Nanobody substitutions against a PemK/MazF family toxin

Target, a type II toxin-antitoxin system PemK/MazF family toxin from Chloroflexota: MPSSRGDVILVPFPFSDLSATKVRPAVVISSAEYGAALPDLLLAAITSRVNRPGPFDLQLEDWLAAGLLFPSALKPVIATIDPARVVHTIGRLSERDLAAVDSILRRALDL

Starting nanobody: QVQLQESGGGLVQAGGSLKLSCTASGLISSLENMGWFRQIARKKREFVASIVTSDGITNYLDSVKGRFIISRDDAKNTLYLQMNSLKPEDTAVYYCAAQLELIPYNHELLYDYWGQGTQVTVSS

Structure prediction before any mutation:
Amino acid sequence: MPSSRGDVILVPFPFSDLSATKVRPAVVISSAEYGAALPDLLLAAITSRVNRPGPFDLQLEDWLAAGLLFPSALKPVIATIDPARVVHTIGRLSERDLAAVDSILRRALDL
Amino acid sequence: QVQLQESGGGLVQAGGSLKLSCTASGLISSLENMGWFRQIARKKREFVASIVTSDGITNYLDSVKGRFIISRDDAKNTLYLQMNSLKPEDTAVYYCAAQLELIPYNHELLYDYWGQGTQVTVSS
Repeated sequence: MPSSRGDVILVPFPFSDLSATKVRPAVVISSAEYGAALPDLLLAAITSRVNRPGPFDLQLEDWLAAGLLFPSALKPVIATIDPARVVHTIGRLSERDLAAVDSILRRALDL
Repeated sequence: QVQLQESGGGLVQAGGSLKLSCTASGLISSLENMGWFRQIARKKREFVASIVTSDGITNYLDSVKGRFIISRDDAKNTLYLQMNSLKPEDTAVYYCAAQLELIPYNHELLYDYWGQGTQVTVSS
């Protein structure tokens, strides 16, 4: 099954370190319309560094139900990746967490 | 860099106990999580247990929960796995592993450093 908005996936996430990508959890934030038109996923990174949250970090309420092992946050670090590079699907955000992701992304992008 | 060395494996009868040790050396102050994986035959390495270095939060594979206890001795930079009520299906090569950055999922690709493994054999 193709990855969809709200899926929590394990993927080589491209950070500013151009020498290597590191595999980590991420949330699919691209829409179904985007995925139908383009061969890429849009992702936001997940971190376990929840004790010193940045101003646009979103603490996930239902991280355990999403398949994560520790309290986790979504960071507004956005990347594009080829779906073929997905290692596997970890789980899915709850409805309330996905709604919160929508809200924080609208704020971060001034939408 | 970080070096990990396991010890304490061996042969034990079902129902018995073993305690594995993993001594860490090198730039170990940067490690945020440590754990144990096991490999049965030629299968992928299976997560067993982990412990977060900063606050001691533990996670366990469901099938070992209540039987295995992970712990650390910070003064000796040593990770332990106390394995109780051992079963033949626990027979495996056990690996110590460490993460530089705490990542909230336990997949072998998320661990940066690995030991060479120690054999545990549980006879029926």

The target site combined strand residues (Leu10, Lys22 to Pro25, Val87, His88 and Ile90) with loops carrying Ser48, Arg49 and Gly67 to Pro71, next to helical Trp63. The starting binder met it mainly through CDR3, with Glu32 of CDR1 and Val52 of CDR2 also in contact. Residues were numbered sequentially along each chain, without an antibody scheme.

All structures and outcomes were computed rather than measured, with the effect of each change inferred from the predicted interface. Each candidate was made from, and compared with, the template, meaning the best design so far.

1. The interface after P104G, in CDR3, was plausibly less stable. Binder Pro104 had packed against target Pro25, Ser48, Leu68 and Phe70. Glycine kept the backbone hydrogen bond with target Leu69 and took over binder Leu102's bond to target Ser48, but the ring's packing was gone, a likely cost here.

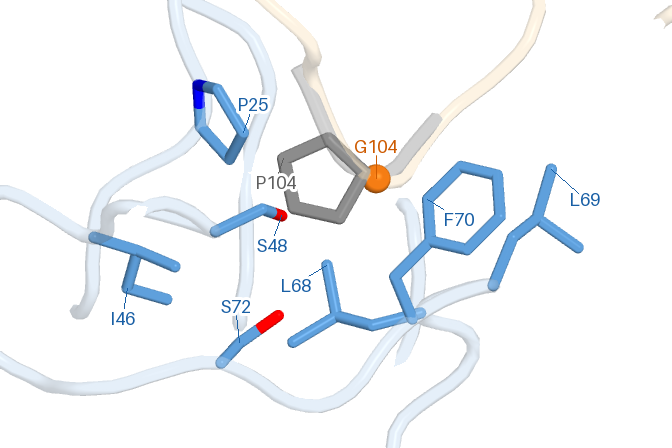
P104G near target Pro25, Ser48, Leu69 and Phe70, with the old side chain gray, the new one orange and target residues blue. Each close-up shows one of several predicted models, with close polar atoms joined by dashes; the text counts only contacts that most of the models share.

2. The D55N variant, in CDR2, was predicted to be about as able to bind as the template. Neither aspartate nor asparagine touched the target consistently, so the charge apparently mattered little. The starting design remained the template.

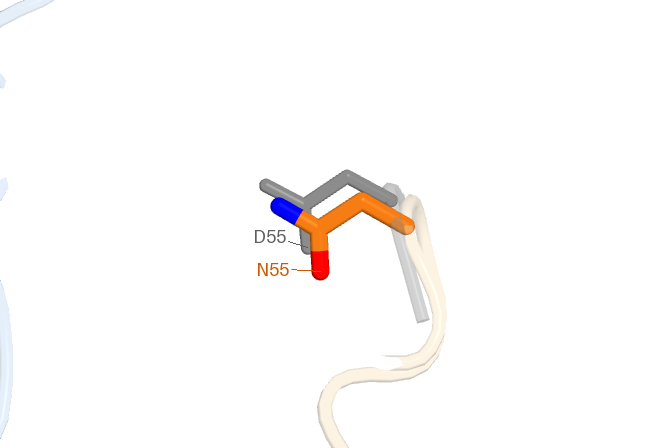
D55N, with no target residue close enough to be drawn.

3. Judged against the template, D55N, I57R and P104G together diminished predicted binding. In CDR2, Arg57 packed on target Phe70, which isoleucine had only grazed, while Asn55 made no lasting contact. Gly104 again gave up the proline's packing, which could account for the decline, as in candidate 1.

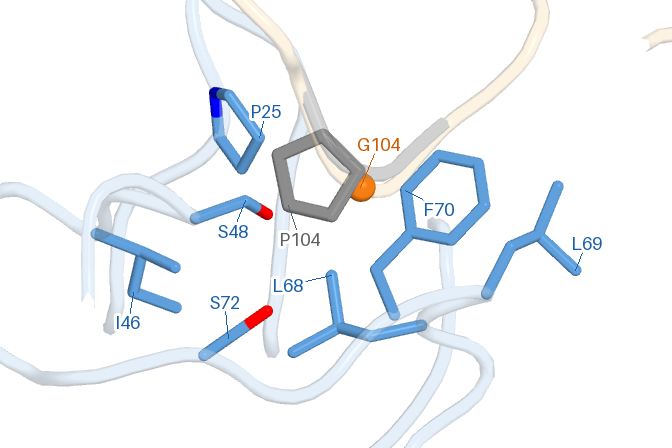
P104G beside target Pro25, Ser48, Leu69 and Phe70.

4. Binding was modelled for S50L, I103K and L110G, which together hurt it greatly. No reliable pose emerged. Binder Ser50 had made no regular contact, but in CDR3 Ile103 had rested on target Pro25, and Leu110 on target Leu10 and Val23. Placing a charge at one hydrophobic contact and stripping away another were plausible, unseparated causes.

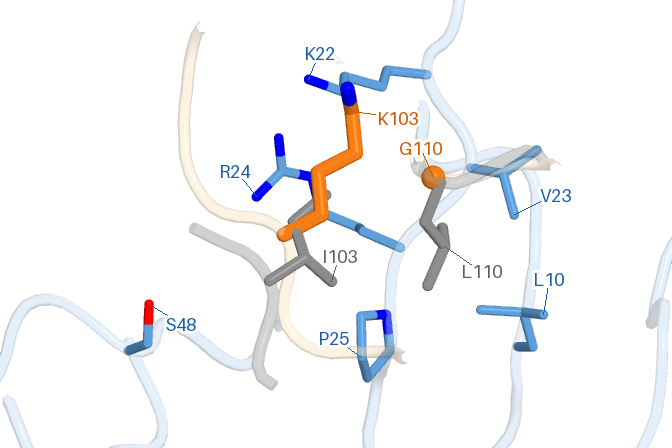
I103K and L110G overlaid on the template's pose, near target Leu10, Val23 and Pro25.

5. The interface after P104I, N106M and L110F was plausibly far less stable. The binder could not be placed with confidence. The original residues had all packed against the target, with Asn106 on target Leu69. The replacements were hydrophobic but larger, so crowding was a possible cause.

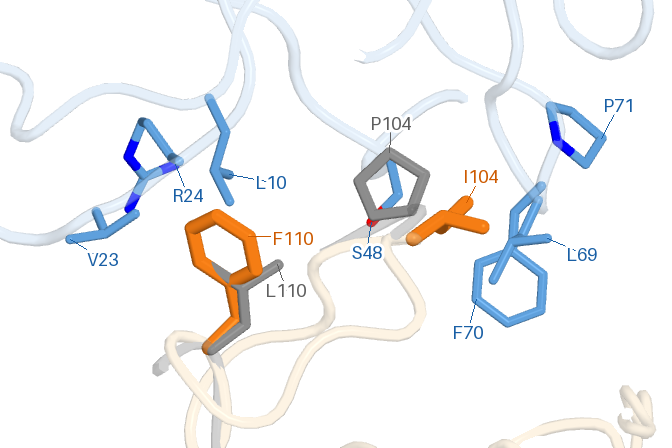
P104I and L110F overlaid on the template's pose, near target Leu10, Val23, Leu69 and Phe70.

6. The V52F, I57R and N106G variant was expected to be better able to bind. In CDR2, Phe52 covered target Leu69 as well as Phe70, Arg57 lay against target Pro71, and Asn59 gained packing and a hydrogen bond to the backbone of target Leu69. Gly106 only brushed that leucine, and binder Pro104 left target Leu68. Broader coverage of this hydrophobic loop may have outweighed the losses, though no substitution was isolated. This became the template.

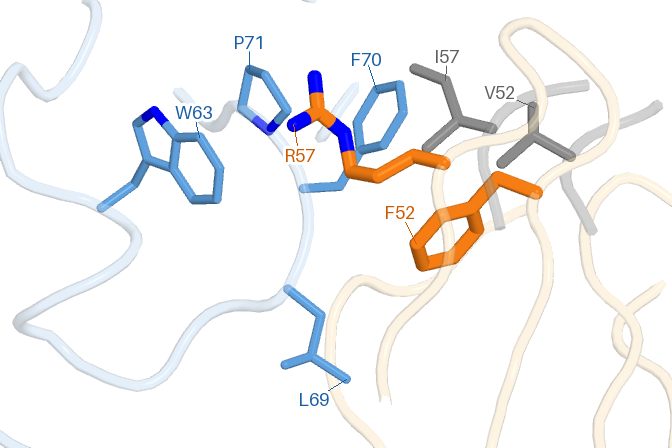
I57R and V52F beside target Trp63, Leu69, Phe70 and Pro71.

7. Relative to the new template, F52V, R57Y and G106F sharply diminished predicted binding. Binder Phe106 packed on target Leu69, and Pro104 regained target Leu68. However, Val52 and Asn59 lost target Leu69, and Tyr57 sat on target Phe70 instead of Pro71. The wider CDR2 contact had been undone, which probably contributed.

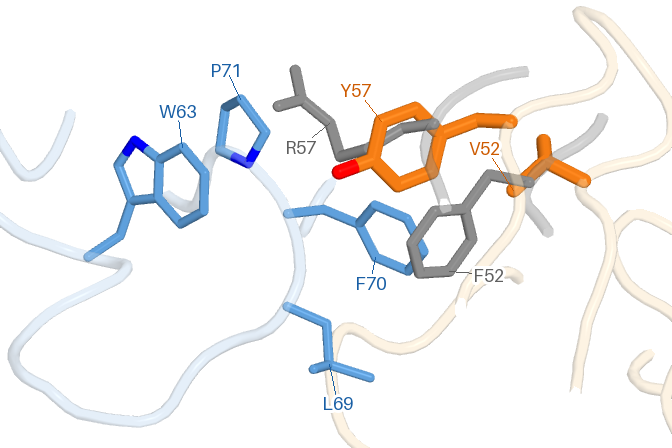
R57Y and F52V beside target Trp63, Leu69, Phe70 and Pro71.

8. Binding was modelled for Y105H, L109N and L110Y, all in CDR3, which hurt it severely. The pose was too uncertain to read. Binder Tyr105 had hydrogen-bonded to target His88 and packed on His88 and Ile90, Leu109 had grazed target Val23 and Val87, and Leu110 had covered target Leu10 and Val23. More polar side chains may have suited this largely nonpolar surface poorly.

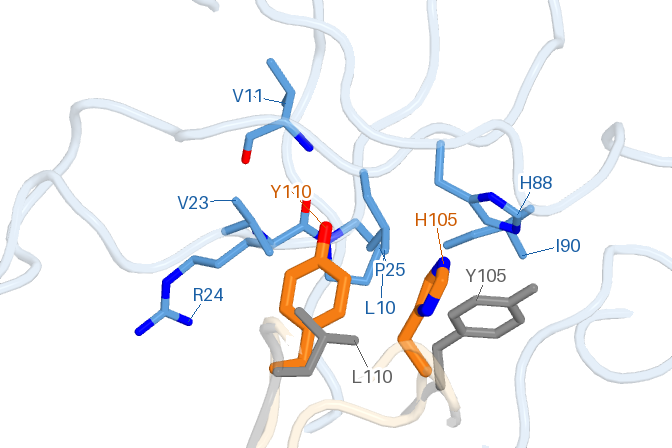
Y105H and L110Y overlaid on the template's pose, near target Leu10, Val23, His88 and Ile90.

9. The interface after G106V was plausibly more stable. Valine packed on target Leu69, where glycine had offered almost nothing, and binder Pro104 settled against target Pro25 and Leu68. The added nonpolar contact apparently outweighed the loss of hydrogen bonds from binder Asn59 to target Leu69 and binder Leu102 to target Ser48. The valine was carried forward.

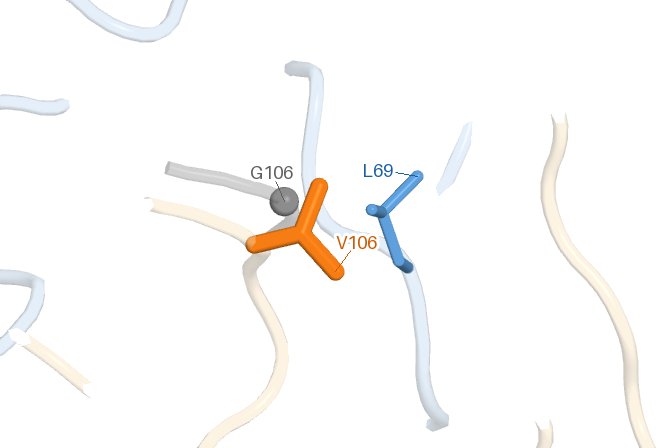
G106V beside target Leu69.

10. The L100A, P104G and L109V variant was predicted to bind better than the template. CDR3 position 100 had no regular contact before or after, and Val109 kept the leucine's contact with target Val87. Gly104 traded ring packing for a backbone hydrogen bond to target Ser48, retaining the one with Leu69. Binder Tyr105 gained target Gly67, and Glu32 formed a salt bridge with target Arg49. Smaller side chains may have let CDR3 seat differently, but none could be credited alone. All three entered the template.

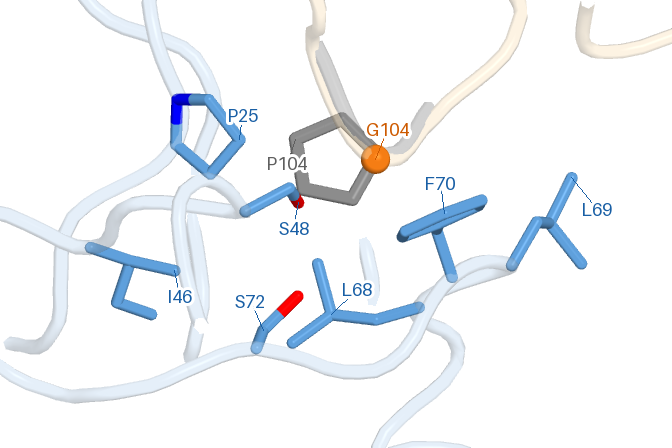
P104G among target Pro25, Ser48, Leu68, Leu69 and Phe70.

11. Judged against that template, F52H, G104S and Y105W greatly diminished expected binding. No dependable pose was found. Binder Phe52 had packed on target Phe70, Gly104 had made backbone bonds, and Tyr105 had touched target Leu10, Gly67, Leu69, His88 and Ile90. Tryptophan's extra bulk and missing hydroxyl offered one explanation among several.

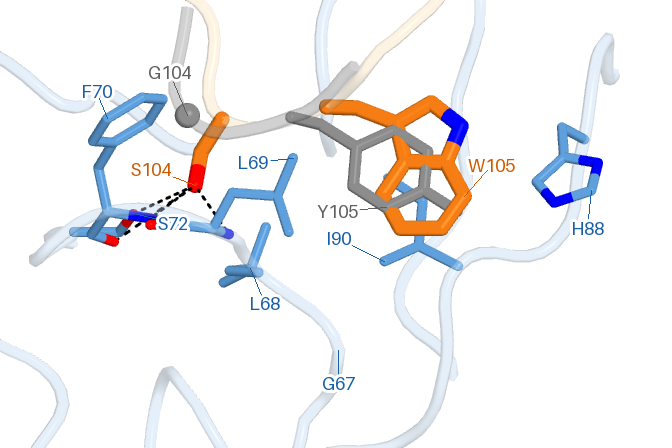
Y105W and G104S overlaid near target Gly67, Leu69, Phe70, His88 and Ile90.

12. Binding was modelled for R57Y, which hurt it greatly. Arginine had packed on target Pro71, whereas tyrosine only skimmed target Leu64 and Leu69. The long, flexible side chain seemed to fit where a rigid ring did not. This substitution may also have explained much of candidate 7's decline.

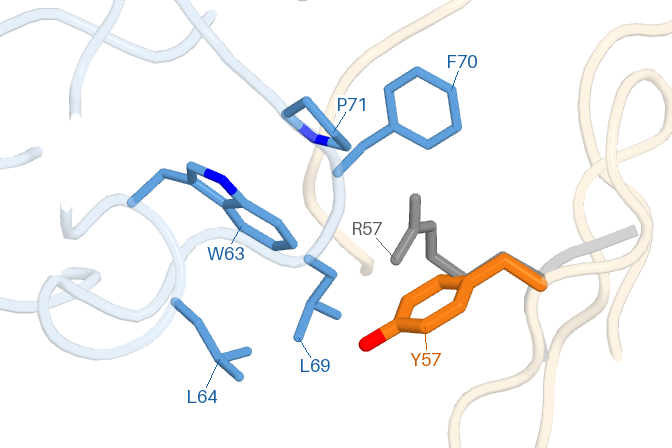
R57Y near target Leu64, Leu69, Phe70 and Pro71.

13. The interface after G104P was plausibly about as stable as before. Proline restored packing on target Pro25, Ser48 and Phe70 and kept the backbone bond with Leu69. The bond to target Ser48 disappeared, as did binder Glu32's salt bridge and Arg57's contact with target Pro71. Glycine stayed in the template, though the tie suggested that candidate 10's gain owed more to L100A, L109V or both.

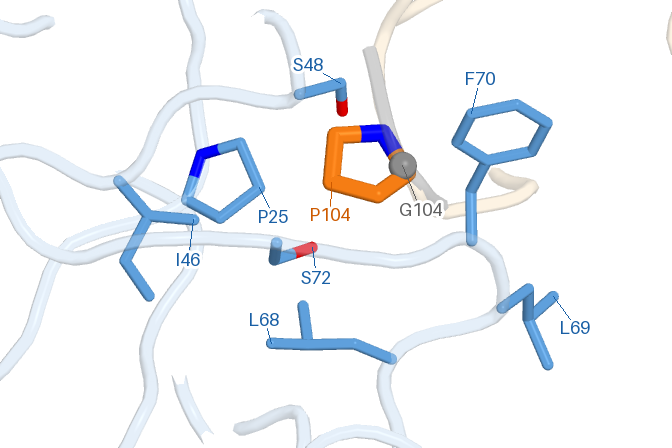
G104P beside target Pro25, Ser48, Leu69 and Phe70.

14. The N59L, G104T and V109T variant was predicted to be much less able to bind. Binder Leu59 stayed on target Leu69, and Thr109 shifted from target Val87 to Val23. Thr104 packed on target Leu68 and Phe70 and hydrogen-bonded to Ser72 and the loop backbone, while binder Arg57 and Leu102 also gained hydrogen bonds. Against this, binder Glu32, Asp55 and Arg57 lost target Arg49, Phe70 and Pro71, respectively. The contacts did not clearly explain so large a drop.

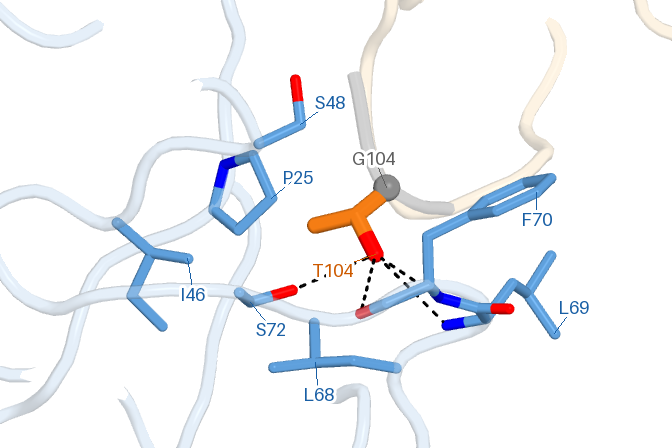
G104T near target Leu68, Leu69, Phe70 and Ser72.

15. Compared with the template, E32W, R57L and L110F sharply diminished predicted binding. The complex had no trustworthy pose. Tryptophan could not reproduce binder Glu32's salt bridge with target Arg49, leucine lacked the reach of Arg57 on target Pro71, and phenylalanine added bulk against target Leu10 and Val23. Any of these could have contributed.

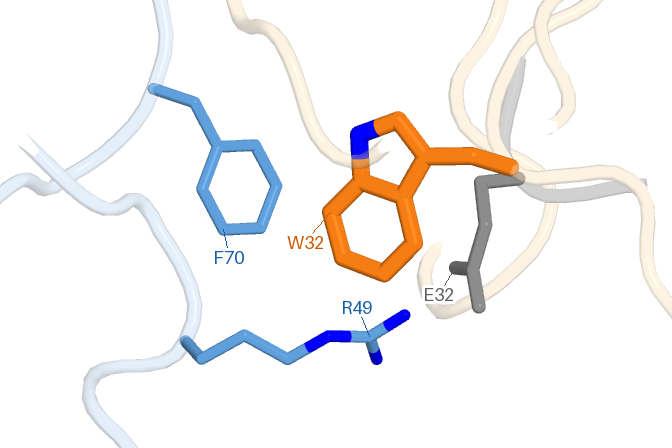
E32W overlaid on the template's pose, near target Arg49 and Phe70.

16. Binding was modelled for D55F, Y105I and V106I, which hurt it severely. The binder's placement was again uncertain. In the template, Asp55 had packed on target Phe70 and Val106 on target Leu69. Losing Tyr105's ring and its hydrogen bond to target His88 was a likely, though not isolated, cause.

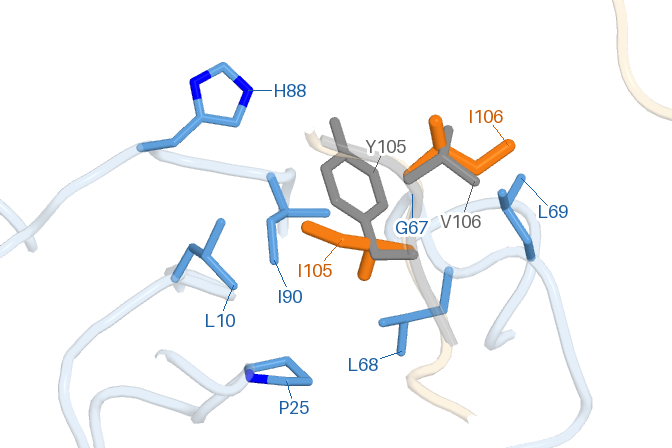
Y105I and V106I near target Leu10, Leu69, His88 and Ile90.

17. The interface after E101W, in CDR3, was plausibly less stable. Glutamate had formed salt bridges with target Lys22 and Arg24, whereas tryptophan only grazed target Lys22 and Arg49. Binder Glu32's salt bridge also disappeared. This basic patch appeared to prefer an acid to a large neutral ring.

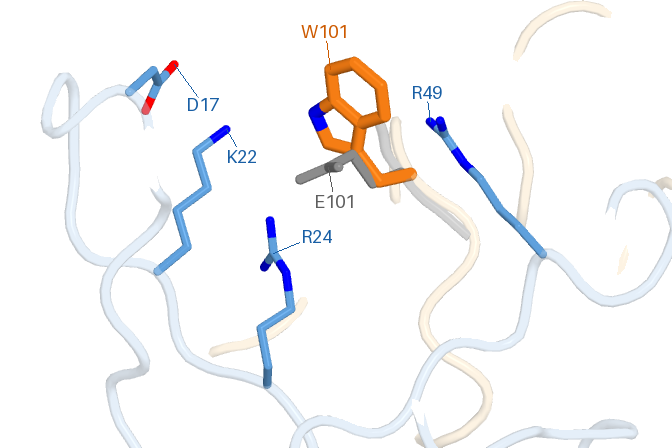
E101W near target Lys22, Arg24 and Arg49.

18. The S54I, D55H and R57N variant, all in CDR2, was expected to be less able to bind. His55 kept the packing on target Phe70, but Ile54 lost serine's light touch there, Asn57 did not reach target Pro71, and Glu32 parted from target Arg49. Shortening position 57 plausibly contributed.

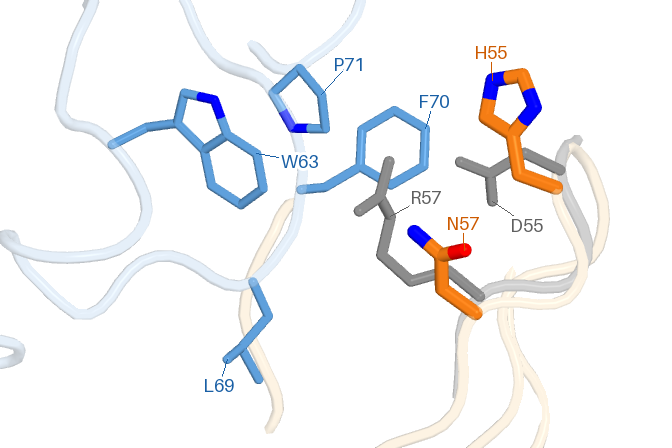
R57N and D55H near target Leu69, Phe70 and Pro71.

Candidate 10 was the best design overall, with a confidently modelled interface and much better predicted binding than the start. It carried V52F, I57R, L100A, P104G, N106V and L109V.

Final nanobody: QVQLQESGGGLVQAGGSLKLSCTASGLISSLENMGWFRQIARKKREFVASIFTSDGRTNYLDSVKGRFIISRDDAKNTLYLQMNSLKPEDTAVYYCAAQAELIGYVHEVLYDYWGQGTQVTVSS

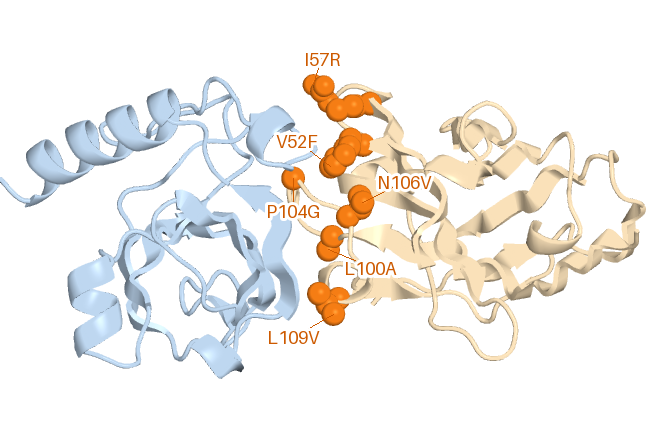
The final complex, with the target pale blue, the binder pale orange and side chains differing from the start as orange spheres.

The predictions favored close coverage of the target's Leu69 to Pro71 loop. Single substitutions supported valine over glycine at binder position 106, against Leu69, and arginine over tyrosine at 57, against Pro71. An aromatic Phe52 on target Phe70 accompanied a gain but was never tested alone. Position 104 supplied a backbone bond to target Leu69, with proline preferred at the start and glycine equally acceptable in the final setting.

On the target's strands, the predictions favored an acidic binder Glu101 facing Lys22 and Arg24, while binder Asp112 and Glu32 paired with target Lys22 and Arg49. They also favored keeping binder Tyr105 on target His88 and Ile90, and aliphatic side chains at 103, 109 and 110. Every candidate that altered Tyr105 or Leu110 lost a reliable pose, although each carried other substitutions too. The changes to avoid, on these predictions, were disturbing those two residues, placing tyrosine at 57, and trading the acid at 101 for hydrophobic bulk.